The starting design is a nanobody (VHH) that sits against a helical surface of a PAC domain-containing protein from the Bacteroidota/Chlorobiota group. All structures and binding outcomes here are computed predictions, not measurements.

Target: MKIEISNGELVDKWTIVTIKLERIEDDAALENIRRESNLLTEGIQHLKVSNDLIGKLLEINIALWDVEDTLREMEGKQEFGEEFINTARSVYLLNDDRARIKKEINEQTNSLLVEEKSYKEYEVK

Starting design: QVQLVESGGGLVQPGRSLRLSCAASGYSLGRKSAAWYRQAPGKQRELVASIYANGFIDYADSVKGRFTISRDNGKNTVYLQMNSLKPEDTAVYYCNVISYNYWGQGTQVTVSS

Modelled complex:
Amino acid sequence: MKIEISNGELVDKWTIVTIKLERIEDDAALENIRRESNLLTEGIQHLKVSNDLIGKLLEINIALWDVEDTLREMEGKQEFGEEFINTARSVYLLNDDRARIKKEINEQTNSLLVEEKSYKEYEVK
Amino acid sequence: QVQLVESGGGLVQPGRSLRLSCAASGYSLGRKSAAWYRQAPGKQRELVASIYANGFIDYADSVKGRFTISRDNGKNTVYLQMNSLKPEDTAVYYCNVISYNYWGQGTQVTVSS
Repeated sequence: MKIEISNGELVDKWTIVTIKLERIEDDAALENIRRESNLLTEGIQHLKVSNDLIGKLLEINIALWDVEDTLREMEGKQEFGEEFINTARSVYLLNDDRARIKKEINEQTNSLLVEEKSYKEYEVK
Repeated sequence: QVQLVESGGGLVQPGRSLRLSCAASGYSLGRKSAAWYRQAPGKQRELVASIYANGFIDYADSVKGRFTISRDNGKNTVYLQMNSLKPEDTAVYYCNVISYNYWGQGTQVTVSS
């Protein structure tokens, strides 16, 4: 069964999996991550996404990864003061940026081809 | 301590080639994502070429077909082969390890008659 996603979502998932390949050390997990990465990379090669947009989305997701690690550290220490609040608020702002870049990717790539395929598979409910 | 050292820059005539090297120490480039950026005087730093952890390679439109990024894990080095150089390629070129924001000090490339 296939699930329809936008081109922006495809690139977004690809950037996340790229971060996982670099930061996760468990070999069993890495095998699954490599398989997912190969499939997503095949999809991206058929999109003409600019180098700039891929880079920006990757930067945002790296920042989200780091912010989430910081929040987990503060949670573990039970530190819920001003720094926790400011760090948590940055998640909201980074996700706004993430959504904006994904929209730019959808526009740049003319997601009509992916949307048409997605509608057919999704509507077979 | 992580260090990235760029080399291979210089003054060349238009149409010629240069090969830039980025040697890493204190850090294994292995499967890591790396990039080349450039910054011309008075301009913002721009992404030129990327080689990602999964092997995907991408280029800025302005250099496609002329530049080639590659790596040699045995030498812990990332390369940028620059062919058919143009005056607008004049810049300081920087190596970057993407996920950890490690940067080198840069190597100057000047393309002039």

Numbering is sequential along each chain, without an antibody scheme. In the binder's CDR2, Tyr52, Asn54 and Phe56 gather around target Trp14, while Asp58 rests against target Asn51. Ser33 in CDR1 and Ser99 in CDR3 both hydrogen-bond to target Glu22, and binder Ile98 leans on target Leu58.

## Design 1: positions 53 and 98

Ala53→Leu/Ile98→Leu gives a far poorer predicted binder than the start. The leucines keep the old target partners, Leu21 and Glu22 for position 53 and Leu58 for position 98. However, binder Lys32 loses its hydrogen bond to the target's Glu22 backbone, and binder Tyr52 leaves target Leu58. The altered bulk may displace these neighbours.

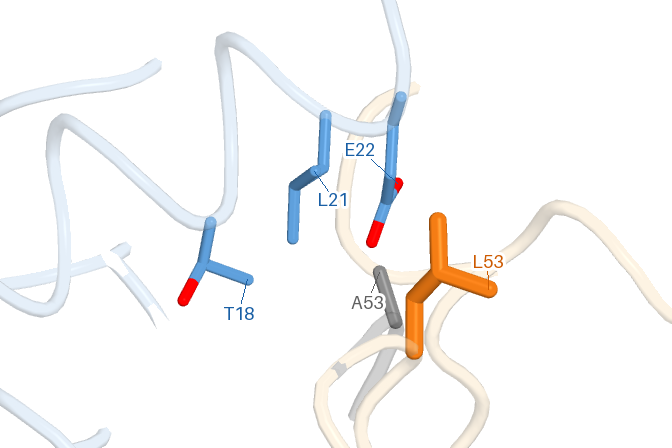
Ala53→Leu beside target Thr18, Leu21 and Glu22, with the old side chain gray, the new one orange and target residues blue. Here and below, any dashes link polar atoms that lie close in one sampled model; a bond that most other predictions lack is treated as absent in the text.

## Design 2: positions 34 and 58

Ala34→Val/Asp58→Ser is a better predicted binder and becomes the running best. Where aspartate only rested against target Asn51, the smaller, neutral serine also hydrogen-bonds to it. Binder Ser99 gains a bond to target Arg23, although Lys32 loses its bond to target Glu22. Position 34 has no stable target contact in either form, but could contribute indirectly.

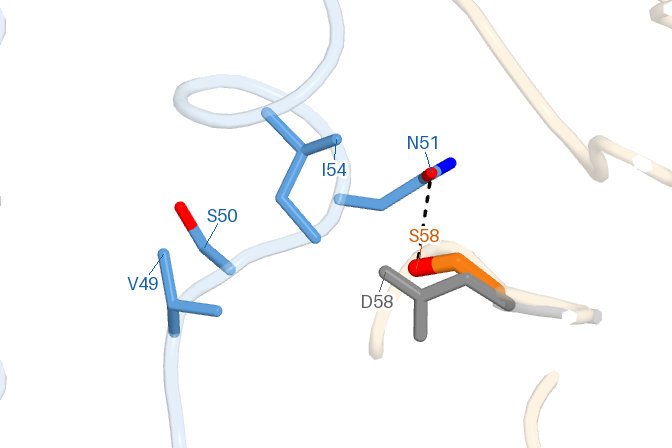
Asp58→Ser near target Val49, Ser50, Asn51 and Ile54.

## Design 3: positions 52 and 53

With Tyr52→Leu/Ala53→Ser, the design is a poorer predicted binder than the running best. Tyrosine spans target Trp14, Ile54 and Leu58, whereas leucine reaches Trp14 and Thr18. The serine bonds to the target's Thr18 backbone but gives up Leu21. Binder Leu47, Asn54 and Phe56 also lose contacts, suggesting that the surrounding patch fits less well.

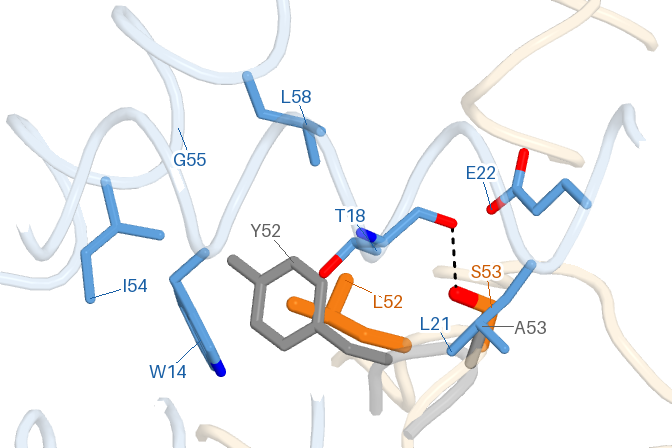
Tyr52→Leu/Ala53→Ser among target Trp14, Thr18, Leu21, Ile54 and Leu58.

## Design 4: positions 99 and 100

Ser99→Ala/Tyr100→Phe yields a poorer predicted binder. Each edit removes a hydroxyl. Alanine keeps the backbone hydrogen bond to target Arg23 but cannot make serine's side-chain bonds to Glu22 and Arg23. Phenylalanine only grazes Arg23, against which tyrosine packed. Either loss could matter.

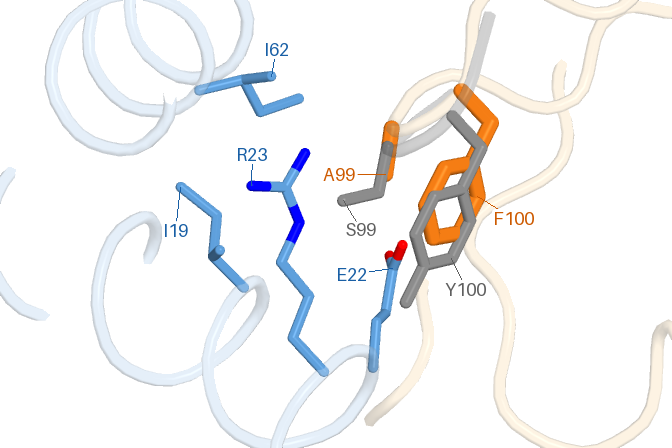
Ser99→Ala/Tyr100→Phe with target Ile19, Glu22, Arg23 and Ile62.

## Design 5: positions 98 and 99

Ile98→Val/Ser99→Tyr is a far poorer predicted binder. Valine still meets target Leu58, but tyrosine trades all of serine's hydrogen bonds to target Glu22 and Arg23 for packing against Ile62. The ring is probably too large for that polar site, though the shorter valine may share the cost.

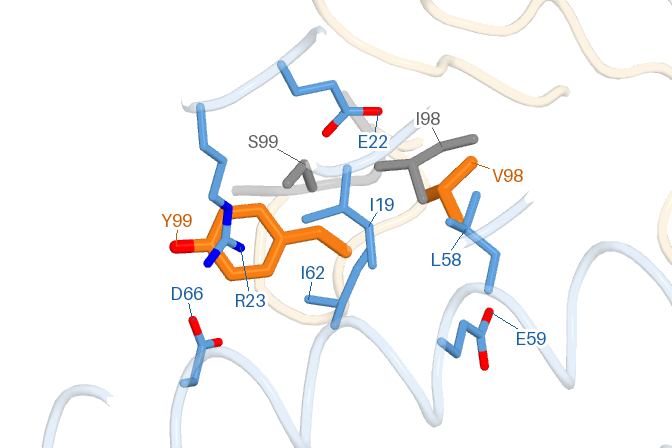
Ile98→Val/Ser99→Tyr facing target Glu22, Arg23, Leu58 and Ile62.

## Design 6: positions 31 and 59

Arg31→Met/Tyr59→His leaves predicted binding about the same, so the running best stands. Methionine loses arginine's hydrogen bond to the target's Leu21 backbone and merely brushes Glu22 and Arg34, so that bond appears dispensable. Either residue at position 59 hardly reaches target Asn51.

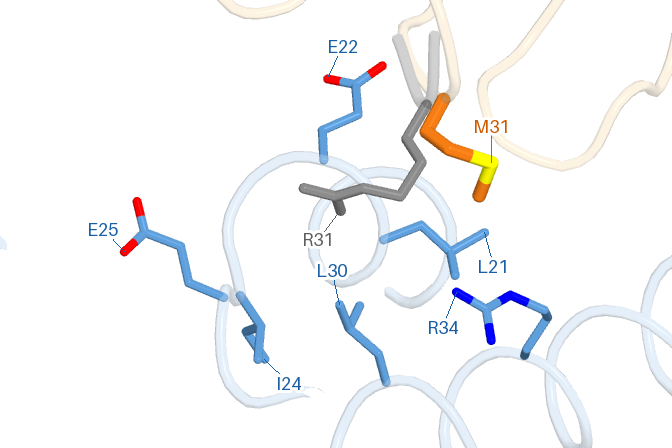
Arg31→Met near target Leu21, Glu22 and Arg34.

## Design 7: positions 32 and 59

Lys32→His/Tyr59→His makes a comparable predicted binder and is not kept. His32 lies against target Glu22 as lysine did, and position 59 stays marginal. A full positive charge seems unnecessary at position 32, despite the nearby acid.

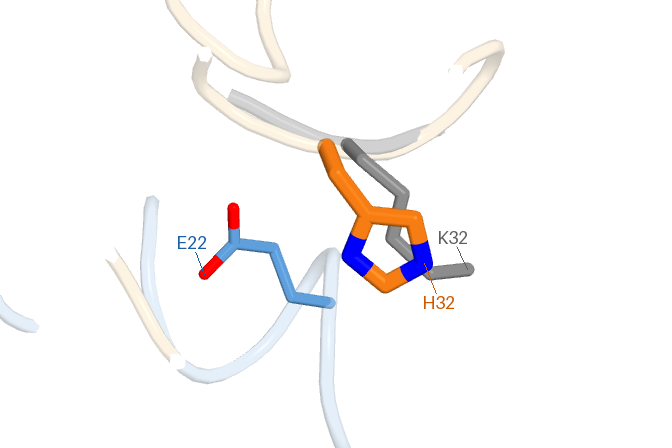
Lys32→His next to target Glu22.

## Design 8: positions 59 and 99

Tyr59→Arg/Ser99→Ala results in a poorer predicted binder. Position 59 still only skims target Asn51, while alanine again forfeits the side-chain bonds to target Glu22 and Arg23. The same outcome with a different companion edit points to the serine hydroxyl, although Ser99→Ala is never tested alone.

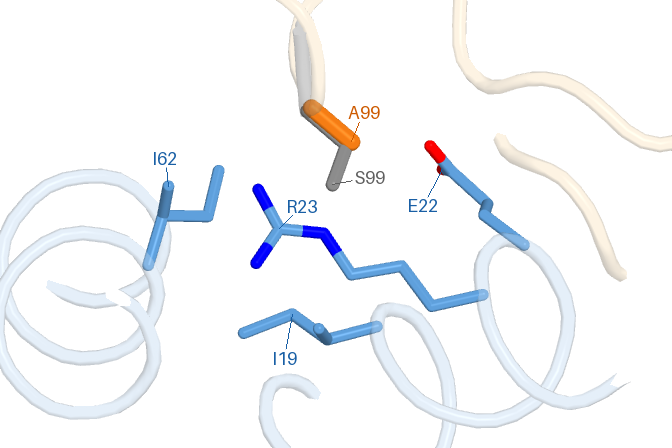
Ser99→Ala beside target Ile19, Glu22, Arg23 and Ile62.

## Design 9: positions 52 and 98

The design carrying Tyr52→Ile/Ile98→Val is a far poorer predicted binder. It cannot be placed reliably on the target, so its contacts are unknown. Both original residues touch target Leu58, and tyrosine also covers Trp14 and Ile54. Shrinking them together plausibly removes too much hydrophobic contact.

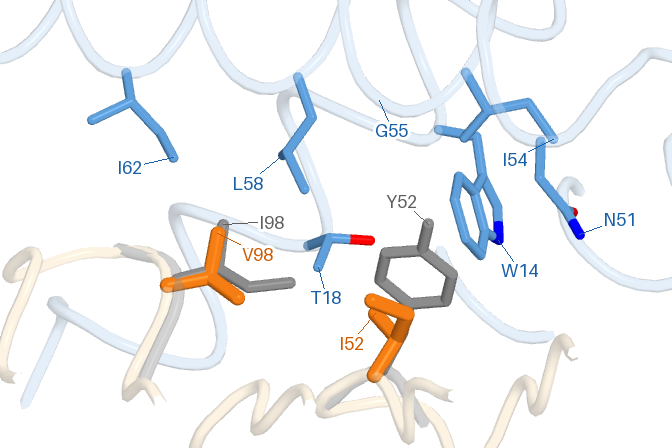
Tyr52→Ile/Ile98→Val with target Trp14, Ile54 and Leu58.

## Design 10: positions 54 and 100

Asn54→Gln/Tyr100→Asp gives a better predicted binder, and these edits join Val34 and Ser58 in the running best. Glutamine, longer by a methylene, keeps the contact with target Trp14 and the hydrogen bond to Thr18, drops the bond to Ser37 and reaches Leu21. Aspartate largely gives up tyrosine's packing against target Arg23, though their opposite charges may help.

Elsewhere, binder Ser50 and Tyr52 gain hydrogen bonds to target Asn51 as the Ser58 side chain loses its own. Binder Ser99 picks up target Ile62 and loses its side-chain bond to Arg23, which suggests that its bond to Glu22 is the more important. Neither edit can be credited alone.

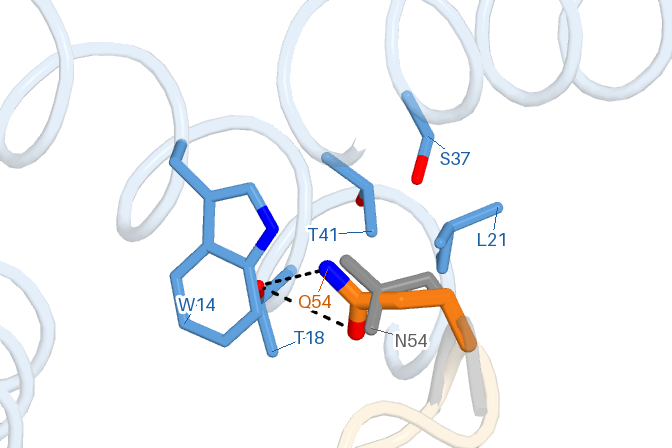
Asn54→Gln among target Trp14, Thr18, Leu21, Ser37 and Thr41.

## Design 11: positions 32 and 33

Lys32→Arg/Ser33→Thr is predicted to bind about as well as the new running best and is set aside. Arginine adds a hydrogen bond to the target's Glu22 backbone. Threonine, which retains a hydroxyl, preserves serine's bonds to Glu22 and also touches target Leu58. Binder Ser99 loses target Ile62, possibly offsetting these gains.

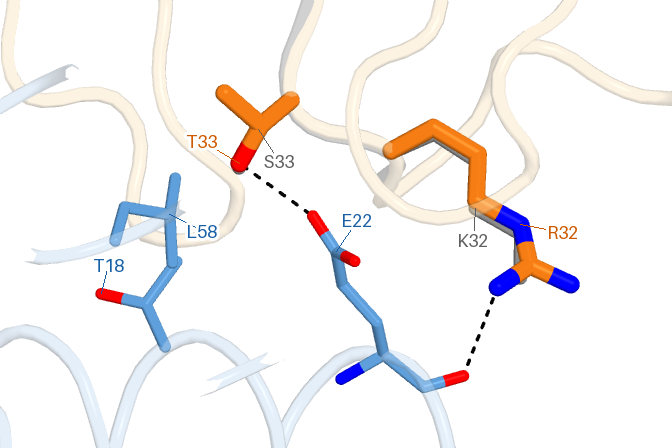
Lys32→Arg/Ser33→Thr near target Thr18, Glu22 and Leu58.

## Design 12: positions 30 and 32

Gly30→Glu/Lys32→Arg is an equivalent predicted binder, leaving the running best in place. Position 30 makes no lasting target contact before or after, and arginine bonds to the target's Glu22 backbone where lysine scarcely touched. Binder Tyr52 and Ala53 gain packing while Ser99 loses some, with no evident net benefit.

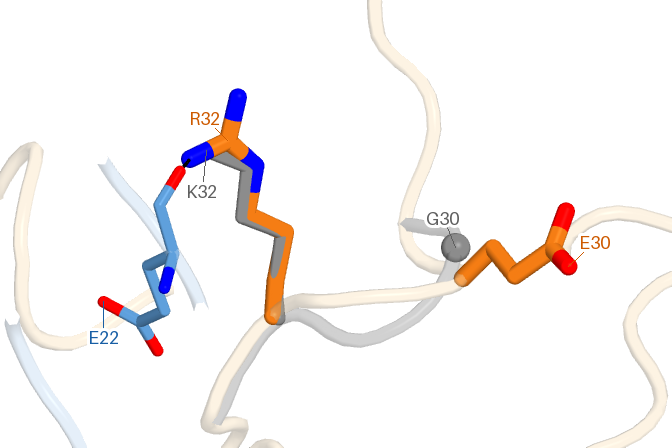
Gly30→Glu/Lys32→Arg with target Glu22.

## Design 13: positions 32 and 55

After Lys32→Arg/Gly55→Asp, predicted binding is essentially unchanged, and neither edit is carried forward. Position 55 stays out of steady contact. Arginine's bond to the target's Glu22 backbone appears again, a reminder that an extra hydrogen bond need not improve a design.

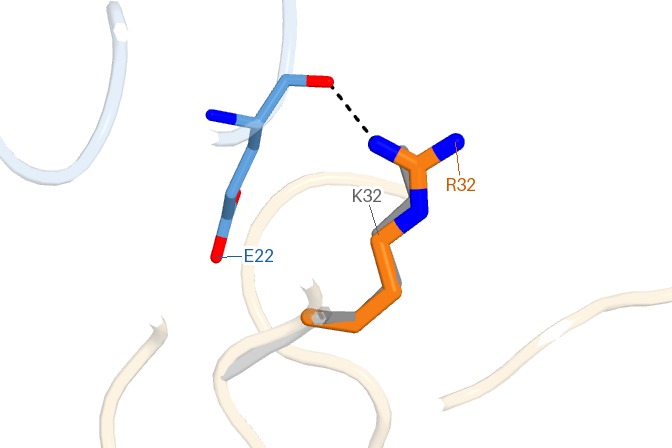
Lys32→Arg beside target Glu22.

## Design 14: positions 56 and 58

Phe56→Ser/Ser58→Asn produces a poorer predicted binder. Phenylalanine covers target Trp14, Thr41 and Ile44, a largely nonpolar patch that serine hardly reaches. Asn58 hydrogen-bonds to target Asn51, as does the binder's Tyr59 backbone, but binder Leu47, Ser50 and Tyr52 lose their hold on it. Both the uncovered patch and the rearranged bonds may contribute.

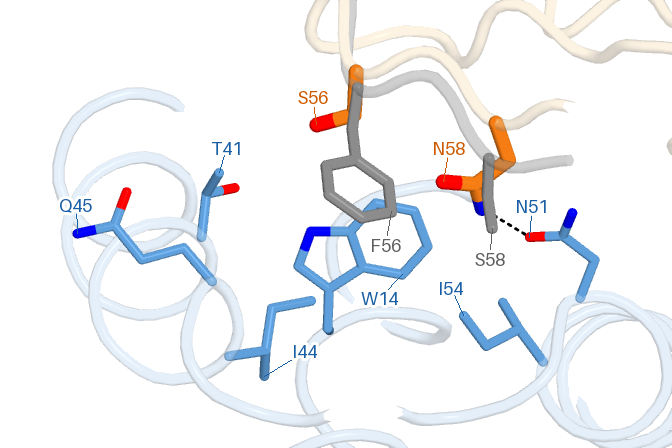
Phe56→Ser/Ser58→Asn facing target Trp14, Thr41, Ile44 and Asn51.

## Design 15: positions 52 and 58

Tyr52→Thr/Ser58→His is a far poorer predicted binder. No dependable bound arrangement emerges, so only the old contacts offer clues. Threonine is probably too short to bridge target Trp14, Ile54, Leu58 and Asn51 as tyrosine does, and histidine may crowd Asn51.

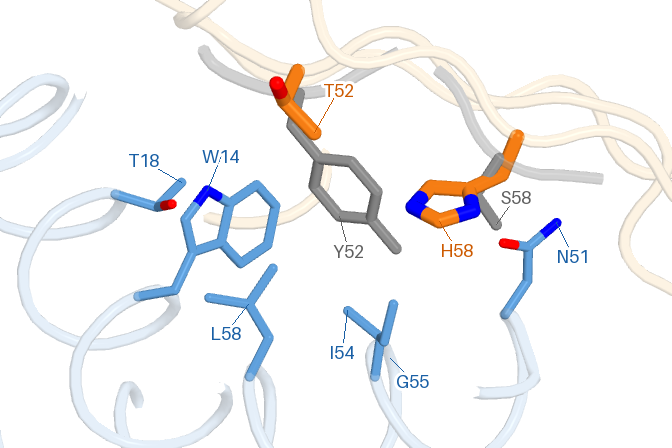
Tyr52→Thr/Ser58→His with target Trp14, Asn51, Ile54 and Leu58.

## Design 16: positions 31 and 50

With Arg31→Tyr/Ser50→Asn, the result is a far poorer predicted binder. Position 31 remains peripheral, and asparagine bonds to target Asn51 as serine did. Binder Tyr52 loses its bond to Asn51, but binder Ser58 gains one. These modest shifts do not explain so large a drop.

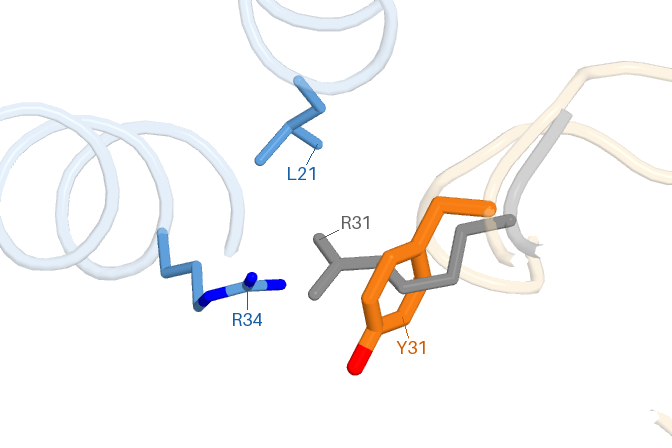
Arg31→Tyr near target Leu21 and Arg34.

## The resulting design

The best overall is design 10, which carries Ala34→Val/Asn54→Gln/Asp58→Ser/Tyr100→Asp. It is a far better predicted binder than the start, with a confidently modelled interface.

Final design: QVQLVESGGGLVQPGRSLRLSCAASGYSLGRKSVAWYRQAPGKQRELVASIYAQGFISYADSVKGRFTISRDNGKNTVYLQMNSLKPEDTAVYYCNVISDNYWGQGTQVTVSS

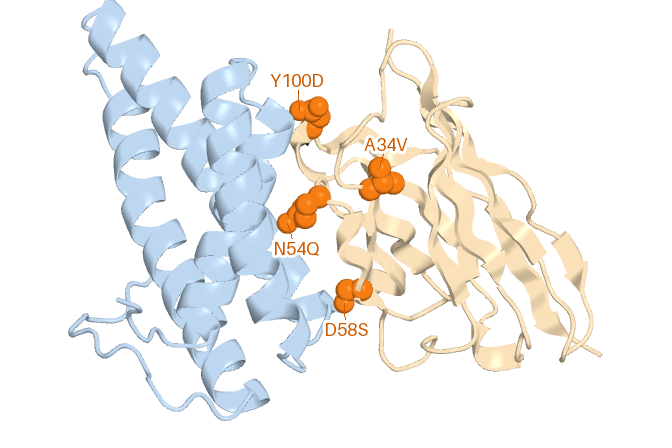
The final complex, with the target pale blue, the binder pale orange and side chains that differ from the start as orange spheres.

## What the target wants

The predictions favor aromatic cover around target Trp14, with binder Tyr52 extending to target Ile54 and Leu58, and Phe56 to target Thr41 and Ile44. Alongside them, binder Gln54 offers both reach and a hydrogen-bonding tip, while Ile98 supplies aliphatic contact with target Leu58.

At the polar sites, they favor small hydroxyl side chains: serine or threonine at binder position 33 and serine at 99 for target Glu22, and serines at 50 and 58 around target Asn51. The framework adds Leu47 against target Asn51 and Tyr37 bonded to target Glu59, neither tested by an edit.

Because every edit comes paired, the cautions are inferences. The predictions argue against shrinking binder Tyr52 or Phe56, reshaping Ile98, removing the Ser99 hydroxyl, or adding bulk at 50, 53, 58 or 99. The edits tried at binder positions 30, 32 and 55 are tolerated but bring no predicted gain.